The starting design was a 120-residue nanobody against a C_GCAxxG_C_C family protein from Bacillota. All structures and binding effects described here were computed, and none were measured.

Target sequence: MSRADIAKENFLKGYTCAQAVLLAFSDLTHADEETAKKISLPFGGGTGRLRLTCGSLSGAVMALGLLFSDTKTDPENKREVYAAVQELAARFKAENGSLICGELLTGAHLKADTAAAPEARTAEYYKKRPCPELVYSAAKILEEYLEEKGIAD

Starting design: QVQLQESGGGLVQPGGSLRLSCAASGSDSRFYLMGWYRQDPGKGRELVALIFIGGATKYAGSVKGRFTISRDNAKNTVYLEMSSLKPEDTAVYYCNARKFAGPTDYDEFWGQGTQVTVSS

In silico complex, binder last:
């Protein structure tokens, strides 16, 4: 199973889109699972349902950061990491039309509700939402990016 | 201009230990990935271990639990601590390093190799 498949399965189990994508790369990042779940949770719903940056993309960016960010931050490493983030975002936008949760939901004819209470994860929720496919897309893009950087399984 | 210099190879008895080092020179930037590969005569190079600039590691199954990779980003140096060595670990060990080269590519560099021989 690809990491894109794993990310989609994670989302269908009830994880947020950010959690779903980040956890799909646990074999490479070796991030503590409890910590990964905690830090990524608030990025669901385009950051706590503010409907900003898509949580799927945020999860991929978190995984990328764990692999490519130096612990002693310097201008060159920041530049390289920012460029990698911009590359993932450009691919995500090209494939899905936007980086923004609210725009992605509206494009799927859904209301981008910002109330803090999460929606129920029903069969209808999963059928109507673009999120399972967005999670798949973000994880696929990161996986392809890593392969292009010579990181293969 | 980038050069990778391995050191630390040699002859050891089964069960012994060695520490390989590889220092990079001639680079104006750090490597997002450094690692070790090994090659038996007549075979291709095989992955031994990789370490990302962020510290995450990946090991070949045959060495996991016996070998430890680490790096010093400030010195552009990668290390391989090898313990519980077996005759099948006998090989030429090559240092590998990769730099970002563009949106879809990387520059890859190899050392000249250092011989590790595990024999009684």
């Amino acid at each position: 199973m690809s990491r894109a498949d794993i990310a989609k399965e994670n989302f269908l189990k009830g994880y947020t889109c950010a959690q779903a994508v980040l956890l799909a790369f646990s074999d490479l990042t070796h991030a503590d699972e409890e910590t990964a779940k905690k830090i990524s949770l608030p990025f669901g719903g385009g950051t706590g349902r503010l409907r900003l940056t898509c949580g799927s993309l945020s999860g991929a960016v978190m995984a990328l950061g764990l692999l490519f960010s130096d612990t002693k931050t310097d201008p060159e490493n920041k530049r390289e990491v920012y460029a990698a983030v911009q590359e993932l975002a450009a691919r995500f936008k090209a494939e899905n039309g936007s980086l923004i949760c609210g725009e992605l939901l509206t494009g799927a004819h859904l209301k981008a509700d910002t109330a803090a209470a999460p929606e129920a994860r029903t069969a209808e929720y999963y059928k109507k939402r673009p999120c399972p496919e967005l999670v798949y897309s973000a994880a696929k893009i990161l996986e392809e990016y890593l392969e292009e950087k010579g990181i293969a399984d | 201009q980038v050069q990778l210099q391995e050191s630390g190879g040699g002859l050891v008895q089964p069960g012994g230990s060695l520490r390989l080092s590889c220092a990079a020179s001639g680079s104006d930037s750090r490597f997002y990935l450094m690692g070790w590969y090994r090659q038996d005569p007549g075979k291709g190079r095989e992955l031994v271990a990789l370490i990302f600039i962020g510290g995450a590691t990946k090991y070949a199954g045959s060495v996991k639990g016996r070998f430890t990779i680490s790096r010093d980003n400030a010195k552009n140096t990668v290390y391989l601590e090898m313990s519980s060595l077996k005759p099948e670990d006998t090989a030429v060990y090559y240092c590998n390093a990769r730099k970002f080269a563009g949106p879809t590519d990387y520059d890859e560099f190899w050392g000249q190799g250092t011989q590790v021989t595990v024999s009684s």

Numbering is sequential along each chain and follows no antibody scheme. In the starting model, binder Tyr32, Phe52, Ile53 and Phe100 gathered around target Phe68. CDR3 lay against target Glu148, Lys149 and Gly150, where a helix ends. Binder Arg30 formed salt bridges with target Asp70 and Asp74, and binder Lys58 formed one with target Asp153. Each variant was compared with the parent sequence, meaning the best design up to that point.

## Variant 1: position 29

Serine 29 in CDR1, which only grazed target Glu76, was changed to histidine. The predicted verdict was essentially unchanged binding, and the parent sequence stood. His29 made no lasting contact, suggesting that this position contributed little.

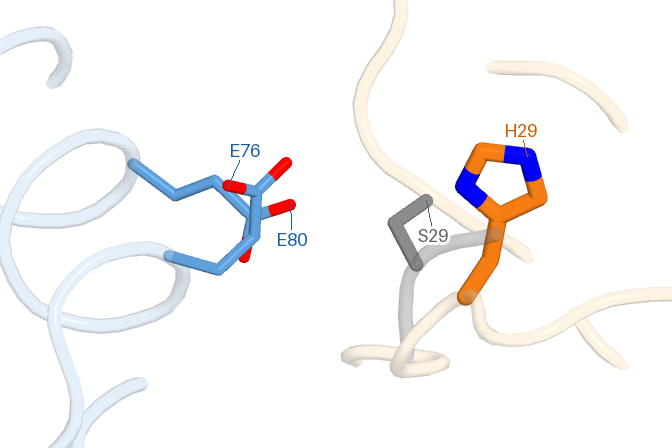
Serine 29 to histidine near target Glu76 and Glu80, with the old side chain gray, the new one orange and target residues blue. The close-ups each come from a single predicted structure, whose polar contacts are dashed; the text goes by what most predictions agree on, which may be fewer bonds.

## Variant 2: position 32

Tyrosine 32 in CDR1 was changed to arginine. The tyrosine had rested against target Phe68 and Lys149 and hydrogen-bonded to the Lys149 backbone. For predicted binding, the replacement was harmful, and it was dropped.

Arg32 still touched target Phe68, formed hydrogen bonds to its backbone and to Asn77, and made a salt bridge with Glu80. However, it left target Lys149, and binder Phe100 lost contact with Glu80. The new polar bonds apparently did not repay the lost ring packing.

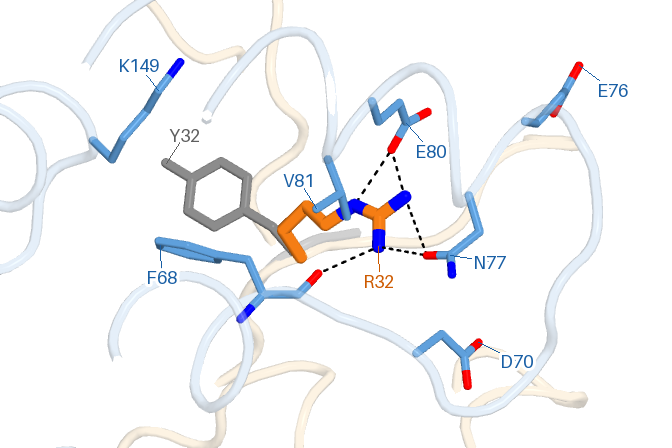
Tyrosine 32 to arginine, with target Phe68, Asn77, Glu80 and Lys149.

## Variant 3: position 106

Tyrosine 106 in CDR3, which lay across target Glu148, Lys149 and Gly150, was changed to tryptophan. With this replacement, modelled binding went down, so tyrosine stayed. The larger ring touched the same three residues, leaving the loss unexplained by the contacts.

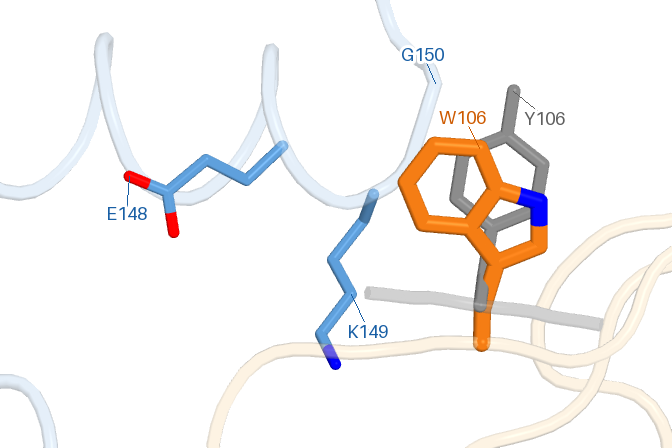
Tyrosine 106 to tryptophan, with target Glu148, Lys149 and Gly150.

## Variant 4: position 52

Phenylalanine 52 in CDR2, nestled against target Leu67, Phe68 and Ile151, was changed to aspartate. The computed verdict was greatly reduced binding, and the variant was discarded. It could not be placed reliably on the target. A short, charged side chain would probably be costly to strip of water and would leave this hydrophobic patch poorly covered.

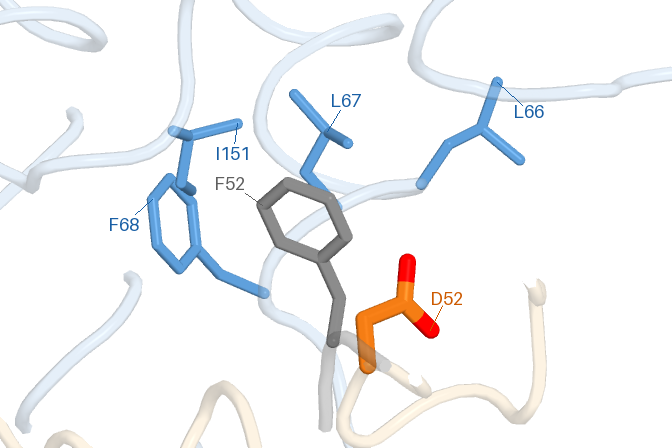
Phenylalanine 52 to aspartate, with target Leu67, Phe68 and Ile151.

## Variant 5: position 98

Arginine 98 in CDR3, which touched target Gly150 and hydrogen-bonded to its backbone, was changed to tryptophan. The replacement was predicted to harm binding and was not kept.

Trp98 leaned on target Lys149 and Gly150 without the hydrogen bond, while binder Arg30 gained packing against target Asp74. The backbone carbonyls at this helix end may prefer a flexible, positive side chain to a bulky ring.

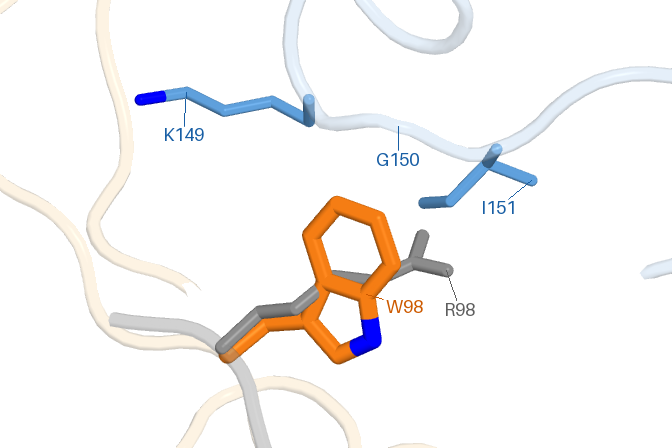
Arginine 98 to tryptophan, with target Lys149, Gly150 and Ile151.

## Variant 6: position 105

Aspartate 105 in CDR3, whose backbone hydrogen-bonded to target Lys149, was changed to glycine. Predicted binding went up, and Gly105 entered the parent sequence. Glycine made the same backbone bond, so the contacts did not account for the gain.

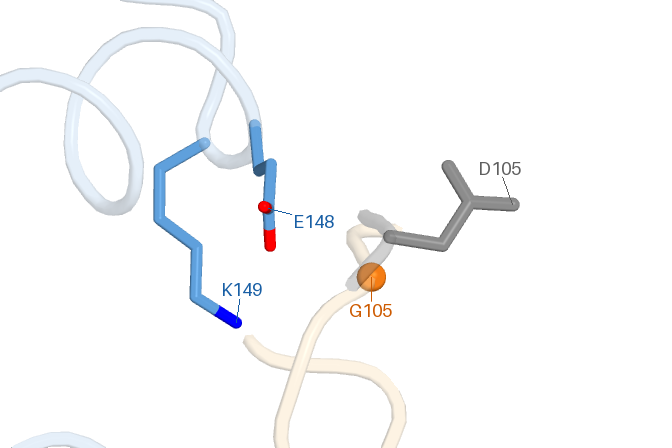
Aspartate 105 to glycine, with target Glu148 and Lys149.

## Variant 7: positions 100 and 102

CDR3 received two replacements, phenylalanine 100 to glutamate and glycine 102 to tyrosine. Phe100 had contacted target Phe68, Glu80 and Lys149, while Gly102 only brushed Lys149 in this parent sequence. The modelled verdict on the pair was reduced binding, and neither was kept.

Glu100 formed a salt bridge with target Lys149 and a hydrogen bond with Tyr145, but sat near the negative Glu80. Tyr102 scarcely reached target Ala83. Binder Thr104 gained a hydrogen bond to target Glu148, and binder Phe52 lost its packing against Phe68. Repulsion and poorer hydrophobic cover were plausible causes, though neither replacement was tested alone.

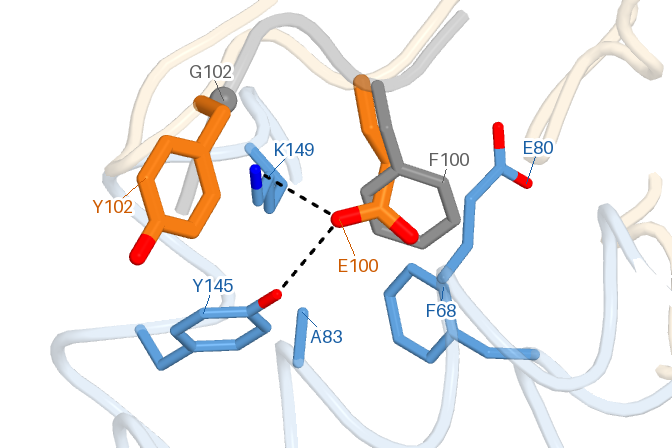
Phenylalanine 100 to glutamate and glycine 102 to tyrosine, with target Phe68, Glu80, Ala83, Tyr145 and Lys149.

## Variant 8: position 52

Phenylalanine 52, the CDR2 ring against target Leu67, Phe68 and Ile151, was changed to methionine. For computed binding, this was harmful, and phenylalanine remained. Met52 reached all three residues, so the difference may have lain in how well a flat, rigid ring fitted compared with a flexible chain.

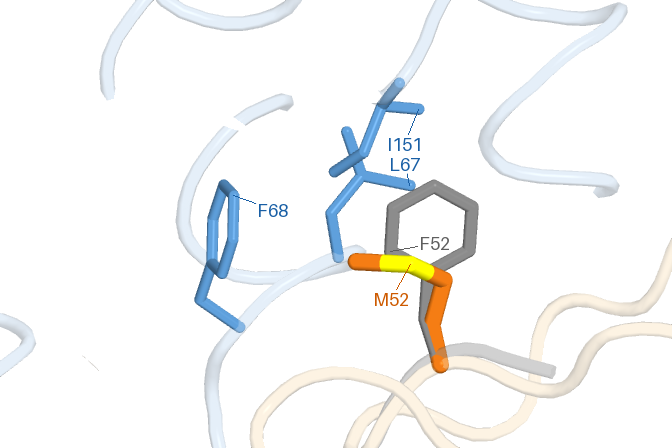
Phenylalanine 52 to methionine, with target Leu67, Phe68 and Ile151.

## Variant 9: position 104

Threonine 104 in CDR3, which rested on target Glu87, was changed to arginine. Predicted binding rose, and Arg104 joined Gly105 in the parent sequence.

The arginine lay against target Arg91 and Glu148 and formed a salt bridge with the latter, while binder Pro103 picked up contact with target Glu87. The bridge and added packing probably outweighed the nearby positive charge of Arg91.

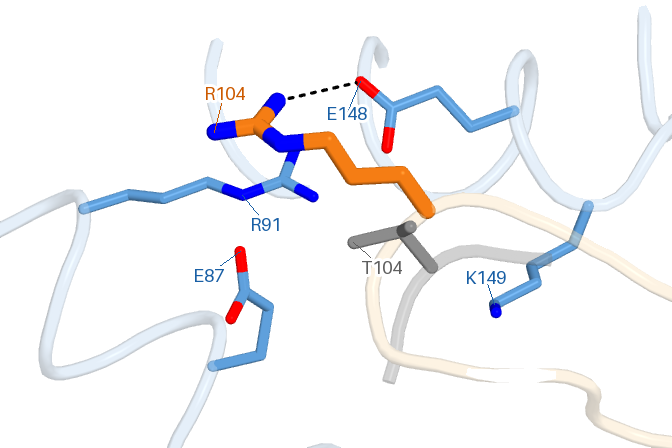
Threonine 104 to arginine, with target Glu87, Arg91 and Glu148.

## Variant 10: position 105

Glycine 105 in CDR3, bonded through its backbone to target Lys149, was changed to glutamine. The predicted verdict was roughly unchanged binding, so glycine stayed. Gln105 preserved the hydrogen bond, which seemed to need no particular side chain.

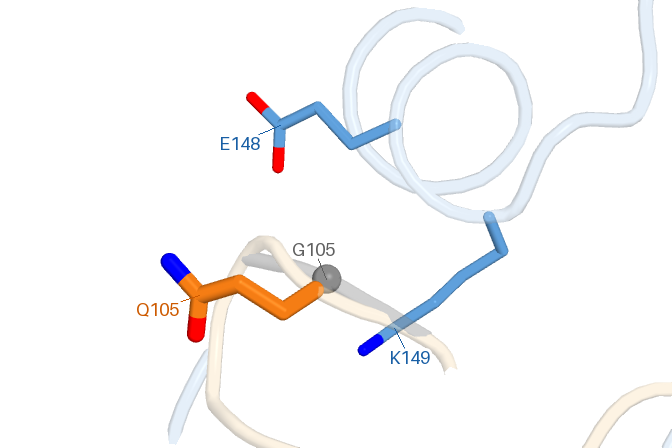
Glycine 105 to glutamine, with target Glu148 and Lys149.

## Variant 11: positions 56 and 106

Alanine 56 to glycine in CDR2 was combined with tyrosine 106 to glutamine in CDR3. The alanine had touched target Thr29, and the tyrosine had covered target Glu148 through Gly150. For modelled binding, the pair was detrimental, and it was set aside.

Gly56 only skimmed the target. Gln106 touched target Lys149 and bonded to its backbone, but left Glu148 and Gly150. Binder Thr57 gained hydrogen bonds to target Leu28 and His30, whereas binder Tyr32 and Arg98 lost backbone partners at target Lys149 and Gly150, respectively. A looser hold on the helix end may have mattered, but the two effects could not be separated.

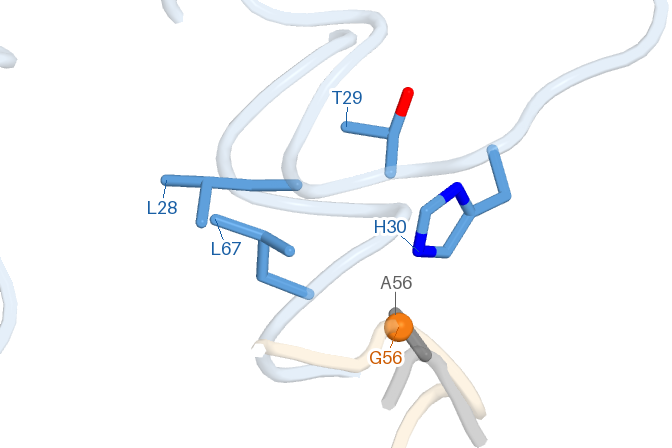
Alanine 56 to glycine, with target Leu28, Thr29, His30 and Leu67.

## Variant 12: position 53

Isoleucine 53 in CDR2, pressed against target Phe68 and Asp70, was changed to serine. Computed binding fell sharply, and isoleucine was retained. Ser53 hydrogen-bonded to the target Phe68 backbone but lost both packing contacts, suggesting that this position needed nonpolar bulk.

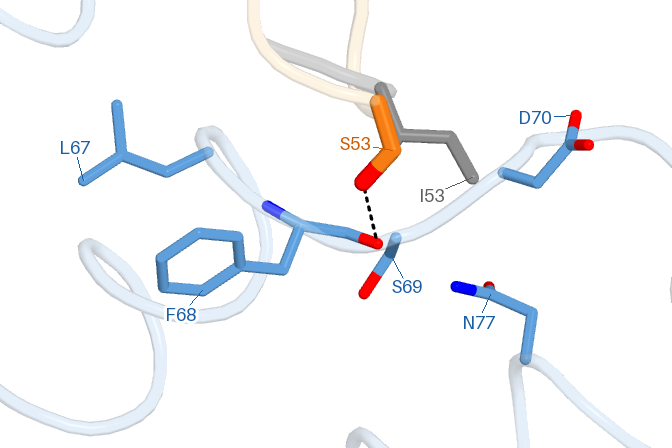
Isoleucine 53 to serine, with target Phe68, Ser69 and Asp70.

## Variant 13: positions 53 and 98

The binder received isoleucine 53 to glycine and arginine 98 to glutamate. Ile53 had contacted target Phe68 and Asp70, and Arg98 had bonded to the backbone of target Lys149 and Gly150. The predicted verdict was much weaker binding, and both were rejected.

No dependable arrangement of the complex emerged. Removing the isoleucine side chain and putting a negative charge near backbone carbonyls could each have contributed.

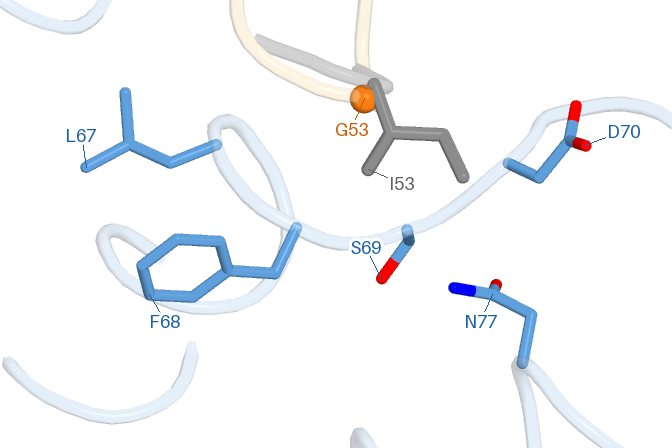
Isoleucine 53 to glycine, with the variant laid onto the parent sequence's pose beside target Leu67, Phe68 and Asp70.

## Variant 14: position 106

Tyrosine 106, the CDR3 residue spanning target Glu148 through Gly150, was changed to leucine. For predicted binding, this was unfavorable, and the parent sequence stood. Leu106 reached only target Lys149, and binder Lys58 lost its hydrogen bond to the target Ala152 backbone. Leucine seemed too small to cover the same surface.

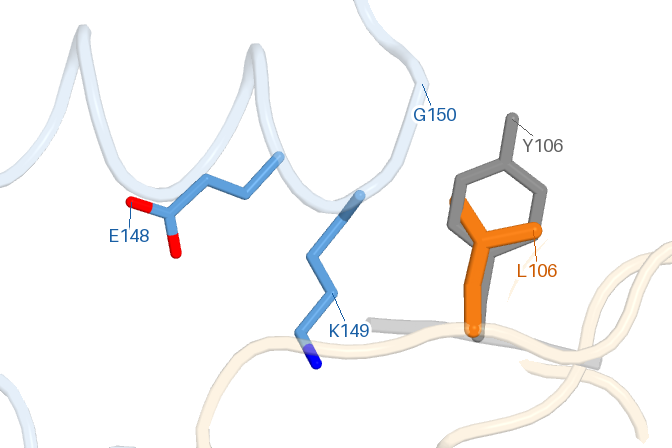
Tyrosine 106 to leucine, with target Glu148, Lys149 and Gly150.

## Variant 15: position 100

Phenylalanine 100 in CDR3, which touched target Phe68, Glu80 and Lys149, was changed to methionine. Modelled binding stayed about level, and the replacement was not adopted. Met100 kept the contacts with Phe68 and Lys149, suggesting that nonpolar packing there mattered more than aromaticity or reaching Glu80.

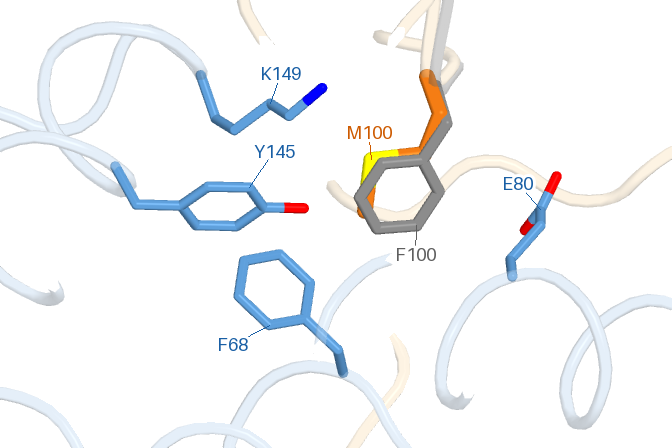
Phenylalanine 100 to methionine, with target Phe68, Glu80 and Lys149.

## Variant 16: position 33

Leucine 33 in CDR1, in marginal contact with target Ile151, was changed to histidine. The computed verdict was reduced binding, so leucine stayed. His33 made fuller contact with Ile151, but a polar ring may have been a poor neighbor for that hydrophobic side chain.

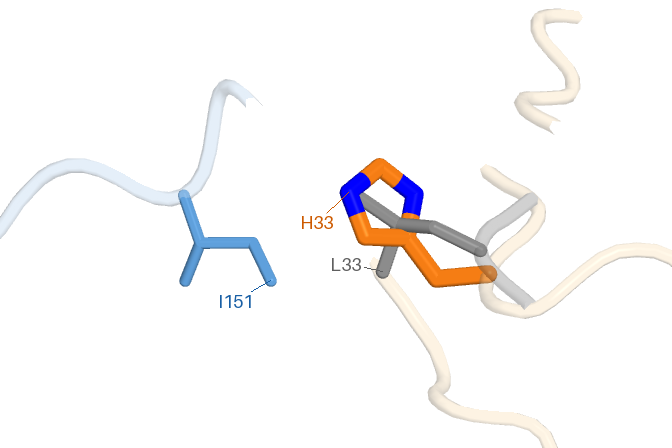
Leucine 33 to histidine, with target Ile151.

## Variant 17: positions 54 and 98

Glycine 54 to serine in CDR2 was paired with arginine 98 to lysine in CDR3. Gly54 had shared a backbone-to-backbone hydrogen bond with target Leu67. Arg98 had touched target Gly150 and bonded to the backbone there and at Lys149. For predicted binding, the pair was beneficial, and both entered the parent sequence.

Ser54 kept the original bond, settled against target Leu67 and added hydrogen bonds to the backbone of Leu66 and Leu67. Lys98 touched target Gly150 without arginine's hydrogen bonds, and binder Ala56 lost contact with target Thr29. The serine's bonds offered a possible explanation, but neither replacement could be credited alone.

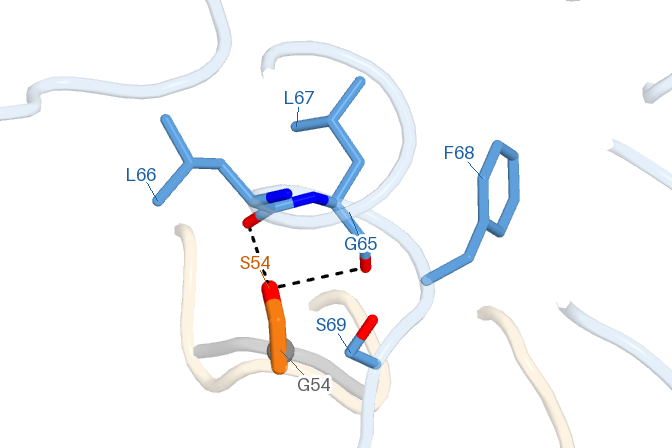
Glycine 54 to serine, with target Leu66, Leu67 and Phe68.

## Variant 18: position 105

Glycine 105 in CDR3, still bonded through its backbone to target Lys149, was changed back to aspartate. Predicted binding stayed about the same, and glycine was kept. Asp105 made the same bond. Glycine's earlier advantage may have depended on its surroundings, which now included binder Arg104.

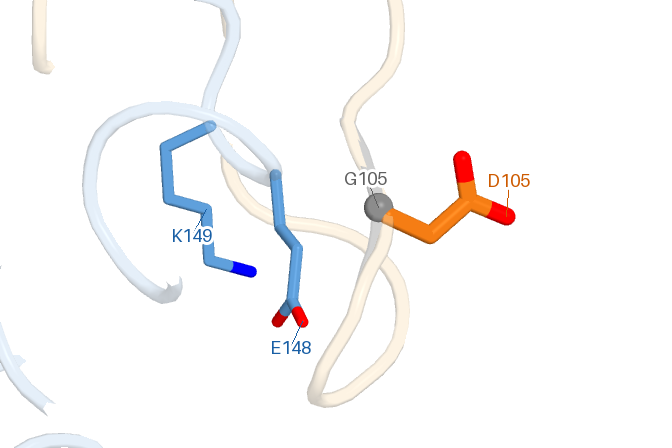
Glycine 105 to aspartate, with target Glu148 and Lys149.

## The final design

The best design was variant 17, carrying glycine 54 to serine, arginine 98 to lysine, threonine 104 to arginine and aspartate 105 to glycine. It was predicted to bind far better than the start, and its interface was modelled with confidence.

Final design: QVQLQESGGGLVQPGGSLRLSCAASGSDSRFYLMGWYRQDPGKGRELVALIFISGATKYAGSVKGRFTISRDNAKNTVYLEMSSLKPEDTAVYYCNAKKFAGPRGYDEFWGQGTQVTVSS

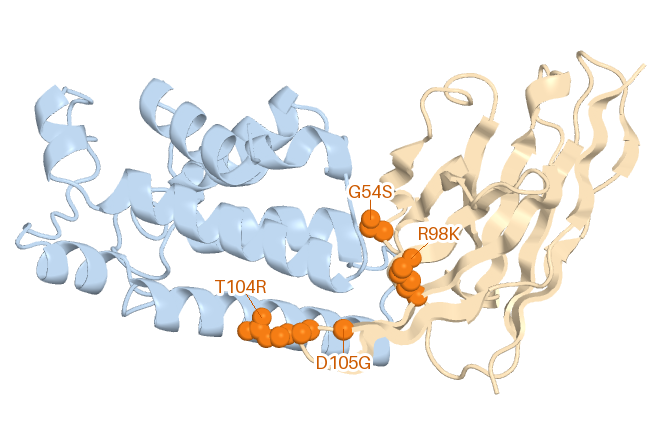
The final complex, with the target pale blue, the binder pale orange and side chains that differ from the start as orange spheres.

## What this target wanted from a binder

The predictions favored a hydrophobic cluster around target Phe68, made of binder Tyr32, Phe52, Ile53 and either phenylalanine or methionine at 100. At the target's Glu148 to Gly150 helix end, they favored binder Tyr106 over tryptophan or leucine, and Arg104 within reach of Glu148. They also favored binder Ser54, a small donor to the target backbone, together with the positive Lys98. Binder positions 29 and 105 were more tolerant, though glycine at 105 helped in one background.

The predictions disfavored arginine at binder position 32, histidine at 33, methionine at 52, tryptophan at 98, and glutamate at 100 combined with tyrosine at 102. Above all, they argued against small polar or charged residues at 52 and 53. Around target Phe68, new hydrogen bonds and salt bridges did not make up for lost hydrophobic packing in these models.